Changes to a minibinder for SPT4

The target is the fungal transcription elongation factor SPT4.

Target sequence: MSNYKISRKNTRACYLCGIIQPYTTFQREGCPNCESILQVSTRVDDCTSATFDGTVAVLNPKDSWVCKWQRWVKCVPGIYAVKISGQFDEEIVDELERQGITYQPRDGSAQE

Starting binder sequence: DKKIKEAIKVARDIIEQLRDEGAIVRSIKDKKGDKLVLFIFARYKDDPSDKINVIIDVSKNSKPPLIDSNNVYLLLPQ

Backbone model:
Amino acid sequence: MSNYKISRKNTRACYLCGIIQPYTTFQREGCPNCESILQVSTRVDDCTSATFDGTVAVLNPKDSWVCKWQRWVKCVPGIYAVKISGQFDEEIVDELERQGITYQPRDGSAQE
Amino acid sequence: DKKIKEAIKVARDIIEQLRDEGAIVRSIKDKKGDKLVLFIFARYKDDPSDKINVIIDVSKNSKPPLIDSNNVYLLLPQ
Repeated sequence: MSNYKISRKNTRACYLCGIIQPYTTFQREGCPNCESILQVSTRVDDCTSATFDGTVAVLNPKDSWVCKWQRWVKCVPGIYAVKISGQFDEEIVDELERQGITYQPRDGSAQE
Repeated sequence: DKKIKEAIKVARDIIEQLRDEGAIVRSIKDKKGDKLVLFIFARYKDDPSDKINVIIDVSKNSKPPLIDSNNVYLLLPQ
């Protein structure tokens, strides 16, 4: 199974974990990291961004800077964005807070 | 070694997917000591501004360099 799906058009980055997948992959399979938290497959437009920078294939999440930047989400091997434009709607942020998850936008404002 | 073989396998998978969509794909291997980075550059004939760049970083103990918004960041493992 390939965790490294990429498409010319309509590729999205998950706001929460940063994984990059085609829109249709998010619809069909959900987010491999976040589906149980957010049910991304039912609301792909609300949970993913079409605008992102930096595309990095992560082979070993434990050794990867991408996973260190995620701080709280266990990542699977895959293609990840370094910066993601936009953020969740306040309603979804509230959902995350109720589950004990503090969301920090990946728009570069806390870049290290 | 085993990390390099796996990285090449992942690169080949990504390149194959991009070529199946009609991309013209180039790849570059940049090895300097024990640092290895594989770069994948995909372009399309019908729209030269449509680009996909992917970095596969198998390096150790390096920090990613910051690249402008039109480039792919290099991830450096701890």

All structures and binding outcomes here are predictions from modeled complexes of the two proteins, not measurements.

The predicted effect of L18I and D46R on the starting binder is that binding gets much weaker. Binder L18, in the first helix, rests against target I6, while D46, in a binder loop, forms a salt bridge with target R8. The variant cannot be placed reliably, so its contacts are unknown. An arginine in place of the aspartate could repel R8, though the reshaped side chain at 18 may also matter.

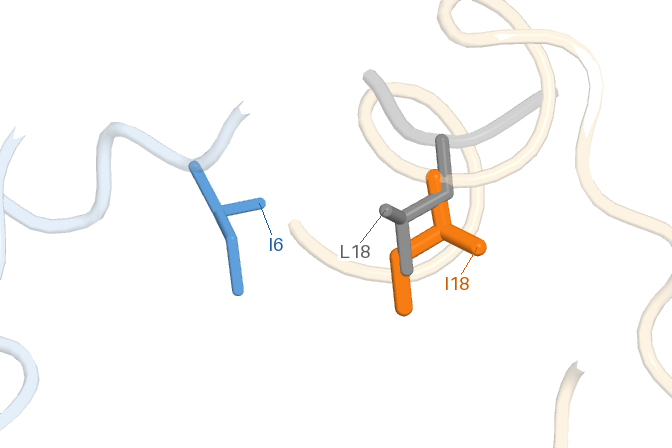
L18I is overlaid on the earlier pose beside target I6, with the old side chain gray, the new one orange and the target blue. The close-ups each come from a single predicted structure, whose polar contacts are dashed; the description keeps to bonds found in a majority of the models.

Introducing L18S, N53S and I55W into the starting binder sharply lowers its predicted affinity. In the binder's third strand, N53 originally grazes target T55, and I55 makes backbone hydrogen bonds with target T55 and A57. No dependable arrangement emerges for the variant. Serine may offer target I6 too little nonpolar surface, and bulky tryptophan may disturb the strand pairing.

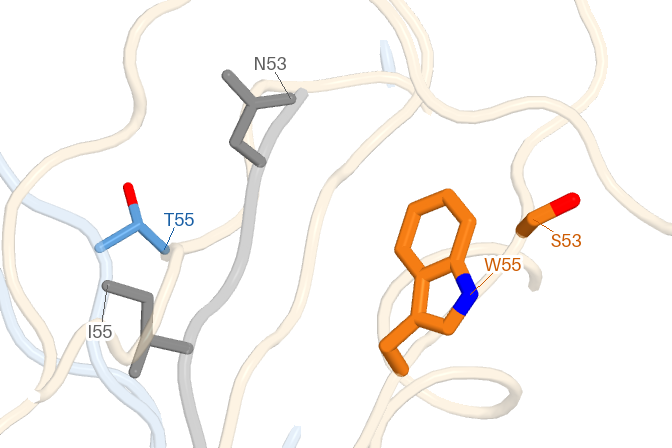
I55W and N53S are overlaid on the earlier pose beside target T55.

From what the model says, L18H with D47R likely diminishes binding greatly. Binder D47, in a loop, only brushes target R8, and the variant's placement is uncertain. Histidine puts a polar ring where leucine met target I6, and arginine adds positive charge near R8; either could be costly. The starting design remains the running best.

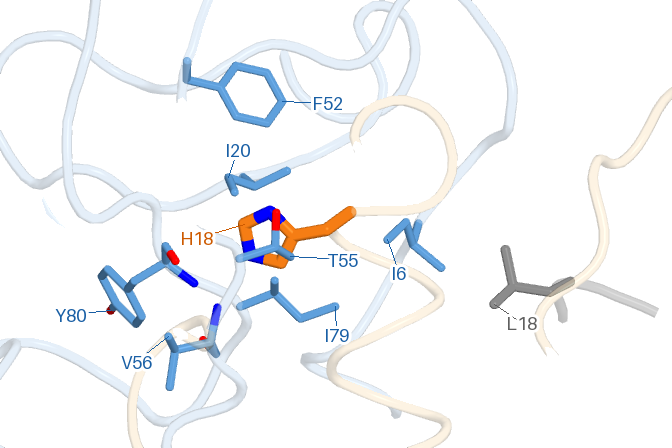
L18H is overlaid on the earlier pose among target residues including I6, T55 and I79.

The predicted effect of D13F, Y44F and S69K is that binding gets stronger. In the first helix, F13 trades the aspartate's hydrogen bond to target S2 for packing against target M1 and Y4. Loop residue F44 lies against target R8 as the tyrosine did. In the second helix, S69 scarcely reached target D53, whereas K69 meets target W69 and E112.

Binder V10 also gains target M1, while binder I14 and I52 lose their packing with target Y4 and I6, respectively, and binder E21 loses its hydrogen bond to target S7. The new packing plausibly outweighs these losses, although no mutation can be credited alone. This variant becomes the running best.

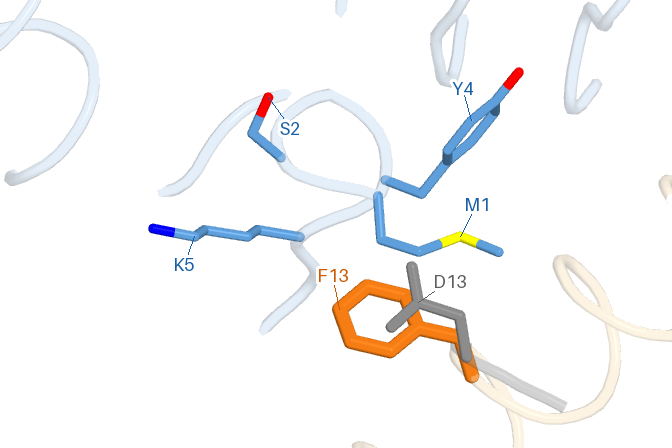
D13F is shown with target M1, S2, Y4 and K5.

Adding E21Q, D50Q and D68Y lowers the predicted affinity. In the first helix, Q21 keeps the glutamate's contacts with target S7 and R8 and adds a hydrogen bond to the backbone of target I6. In the binder's loops, Y68 settles against target W69 and V82, while Q50 replaces a salt bridge to R8 with hydrogen bonds. Losing negative charge around R8 may cost more than the added contacts return.

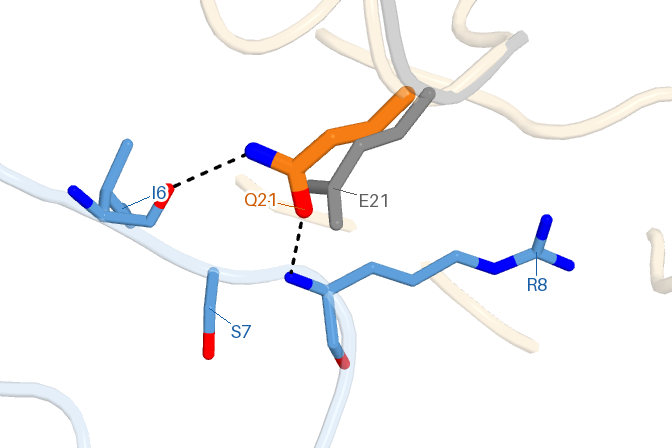
E21Q is shown with target I6, S7 and R8.

According to the model, Q17M, F44Y, N61D and K63R likely diminish binding severely. In the running best, Q17 of the first helix hydrogen-bonds to the backbone of target Y4 and I6. Among the binder's loop residues, F44 meets target R8, N61 hydrogen-bonds to target K68, and K63 leans on target W65. The variant's contacts cannot be trusted, but a methionine side chain cannot reproduce the glutamine's hydrogen bonds, which offers one possible explanation.

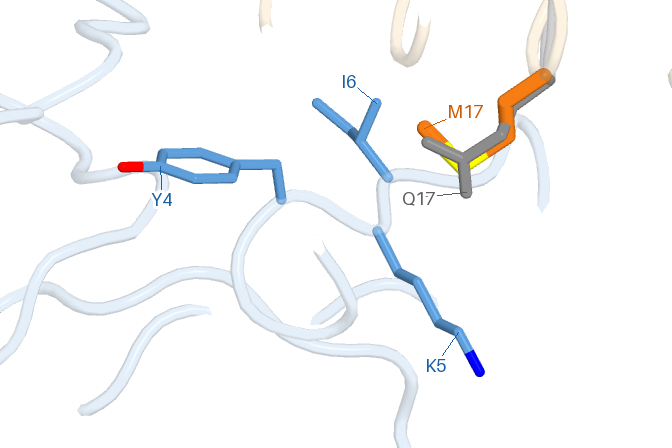
Q17M is shown with target Y4, K5 and I6.

The expected effect of E21K, F44Y, V54L and D68Q is that binding gets weaker. Binder K21 leaves target S7 and R8 for I6, Y44 stays against R8, and Q68 has no lasting contact. In the third strand, L54 keeps target T55 and reaches I79. Meanwhile binder I14 shifts from target I79 to Y4 and I6, and binder L18 loses I6. Repulsion between the lysine and R8, or crowding by the larger leucine, could underlie this rearrangement.

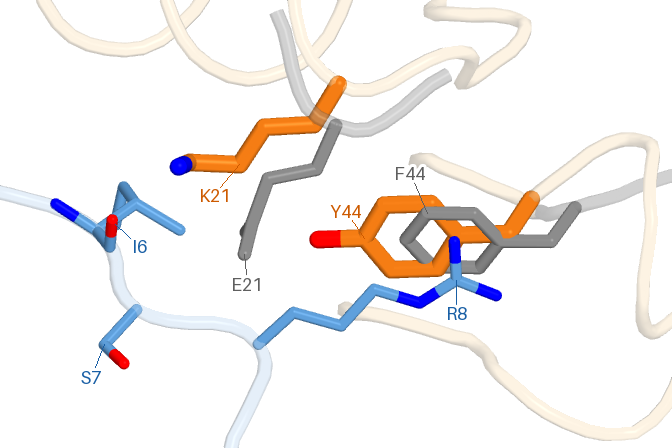
E21K and F44Y are shown with target I6, S7 and R8.

Introducing V10Y, I55V, P64W and Y73H greatly lowers the computed affinity. Beforehand, V10 in the first helix nestles among target M1, Y4 and L59, and I55 pairs with the target strand. Loop residue P64 lies on target W65, and Y73 in the second helix meets target V82. The model finds no convincing fit for the variant. Large rings at 10 and 64 may overfill spaces suited to compact residues.

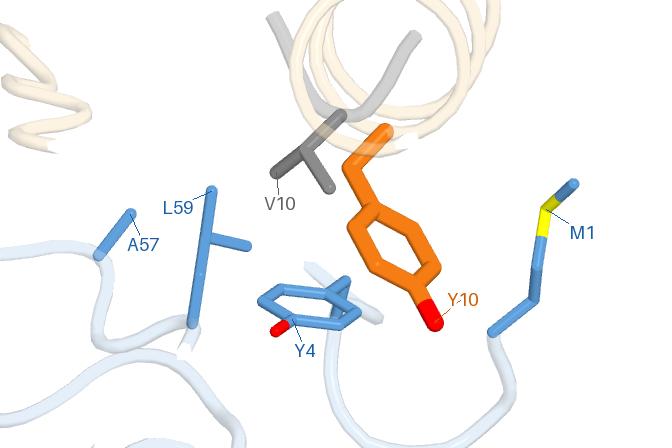
V10Y is shown with target M1, Y4, A57 and L59.

From what the model says, E6K with K51R likely enhances binding. In the first helix, E6 rested against target L59, which K6 only skims. Neither lysine nor arginine at 51, in the third strand, keeps a steady hold on the target. The contacts do not explain the gain. Both mutations join the running best.

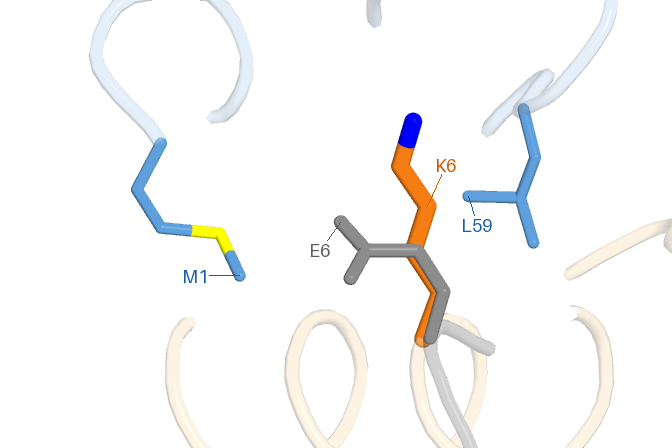
E6K is shown with target M1 and L59.

The predicted effect of K31E and I52Q is that binding gets much weaker. Position 31, in the binder's first strand, has no persistent target contact in either form. Position 52, in the third strand, stays in marginal contact with target I6, S7 and R8. Binder K3 even gains a salt bridge to target D63, so the contacts leave the loss unexplained. The charge reversal or the loss of a nonpolar side chain might unsettle the binder's own fold.

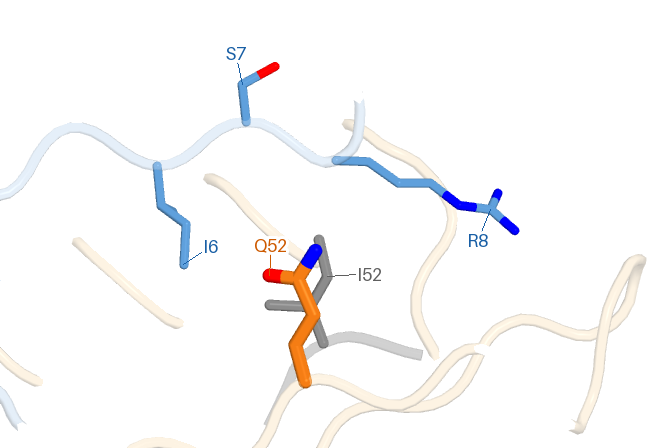
I52Q is shown with target I6, S7 and R8.

Introducing I52M and I55P lowers the predicted affinity steeply. Binder M52 makes fuller contact with target I6. Binder P55 presses against target T55 and V56 and keeps the backbone hydrogen bond to A57, but the one to T55 disappears, as does the packing of binder V54 against T55. Proline has no amide hydrogen to donate, so damaged strand pairing is a plausible cause, despite a new hydrogen bond from the backbone of binder N53 to T55.

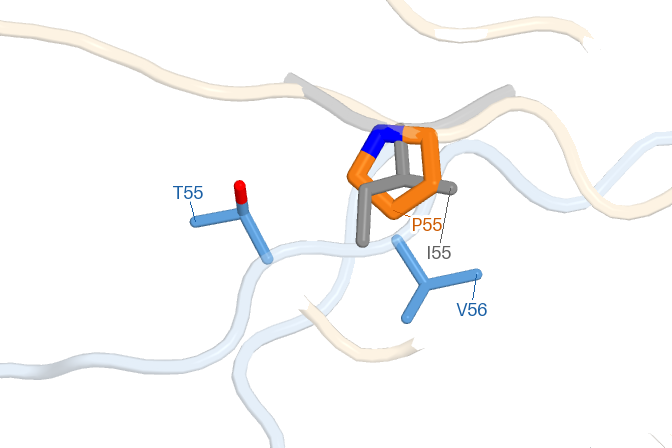
I55P is shown with target T55 and V56.

The model suggests that I14R with P65Q greatly diminishes binding. In the running best, I14 of the first helix touches target I79, and loop residue P65 sits against target W65. The variant has no reliable placement. Both mutations put polar groups where nonpolar surfaces met, and burying the arginine's charge could be especially expensive.

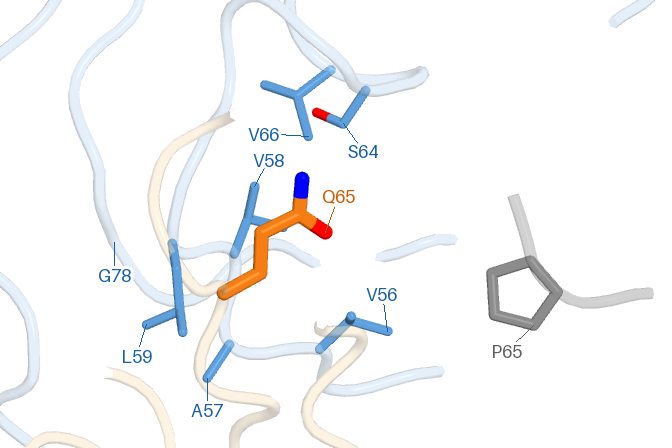
P65Q is overlaid on the earlier pose, with target residues including V58, S64 and V66.

The expected effect of I55L, S62K, L66G and P77N is that binding gets stronger. Binder L55 preserves the backbone pairing with target T55 and A57. In the binder's loop, K62 grazes target W65 as serine did, and G66, like the leucine, makes no lasting contact. N77, in the second helix, comes just within reach of target D53 and G54.

The clearer gains lie elsewhere: binder K3 hydrogen-bonds to the backbone of target D63, binder N61 rests against D63, and binder V54 meets target A57. The mutations may let the strand and loop seat themselves better, though their roles cannot be separated. All four pass into the running best.

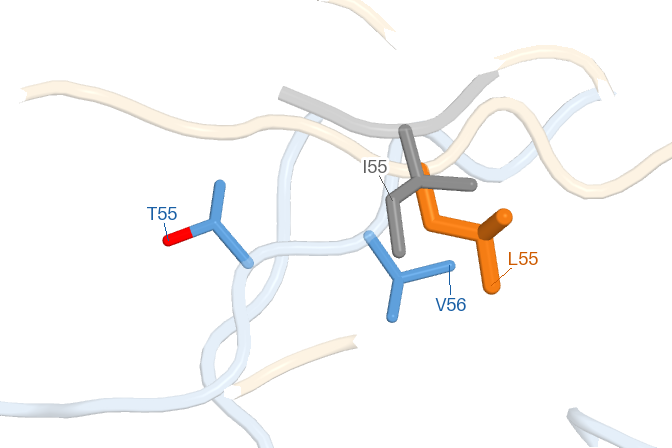
I55L is shown with target T55 and V56.

Adding K6R, F44I, V72A and N77Q sharply lowers the expected affinity. In the running best, K6 lies against target L59 and hydrogen-bonds to its backbone; R6 merely brushes target Y4 and L59. Binder I44 still meets target R8, and Q77 remains peripheral. In the second helix, A72 keeps target W69 but loses W65, and binder I14 also loses target I79. Thinner nonpolar packing may explain the decline, which comes despite a new salt bridge between binder R51 and target D53.

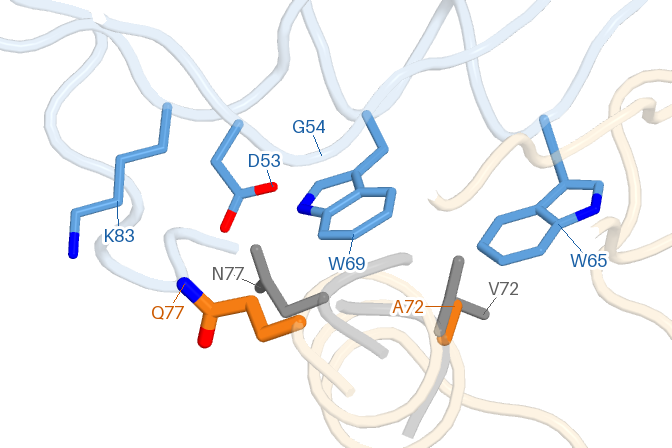
V72A and N77Q are shown with target D53, G54, W65, W69 and K83.

From what the model says, L55I, I56V, N61I and K69R likely diminish binding. Backbone pairing at binder position 55 survives, while its neighbor at 56 moves from target L59 to A57. Binder I61 gives up the asparagine's hydrogen bonds to target D63 and S64, bonding through its backbone to target W65 instead. Binder R69 stays on target W69 but lacks the salt bridge to E112. These lost polar interactions are reasonable suspects.

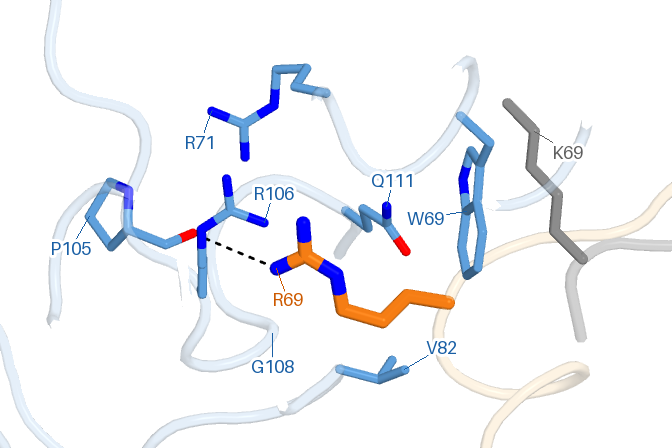
K69R is shown with the old binder overlaid on the new pose, among target residues including W69, R71 and V82.

The predicted effect of K60T and K62L is that binding gets weaker. In the binder's loop, K60 shares a backbone hydrogen bond with target W65, whereas T60 only skims target D63. Position 62 touches W65 lightly either way. Binder S59 switches its hydrogen bond from target S64 to W65, binder K3 loses its bond to D63, and binder V54 loses target A57. Threonine, which branches near the backbone, may favor a less suitable loop shape.

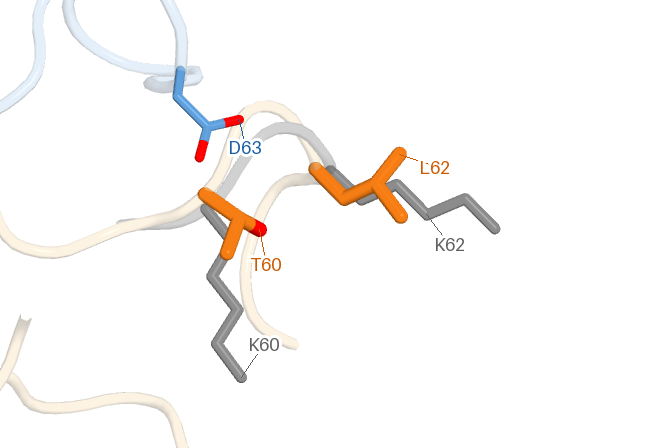
K60T and K62L are shown with target D63.

The best design overall carries E6K, D13F, Y44F, K51R, I55L, S62K, L66G, S69K and P77N. It is predicted to bind far better than the starting binder, and its interface is modeled with confidence.

Final binder sequence: DKKIKKAIKVARFIIEQLRDEGAIVRSIKDKKGDKLVLFIFARFKDDPSDRINVLIDVSKNKKPPGIDKNNVYLLLNQ

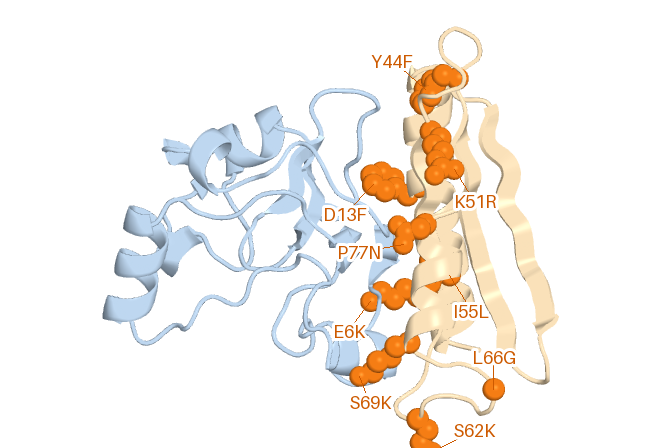
The final complex shows the target in pale blue and the binder in pale orange, with side chains that differ from the start as orange spheres.

Because every variant combines mutations, the preferences at single positions are inferences. Along the binder's first helix, the predictions favor nonpolar side chains against target M1, Y4, I6, L59 and I79: compact V10, aromatic F13, and aliphatic I14 and L18. Binder Q17 adds hydrogen bonds to the target backbone. Around target R8, they favor the binder's acidic E21, D46 and D50, with phenylalanine at 44.

The binder's third strand does best with leucine at 55 and a backbone free to pair with target T55 and A57. In the following loop, the predictions favor lysine at 60, hydrogen-bonding asparagine at 61, and prolines at 64 and 65 near target W65. In the second helix, they favor K69 pairing with target E112, V72 spanning target W65 and W69, and Y73 against target V82.

They disfavor neutralizing or reversing the negative charge near target R8, polar replacements at binder positions 14, 18 and 52, large rings at 10, 55 and 64, proline at 55, and a smaller side chain at 72.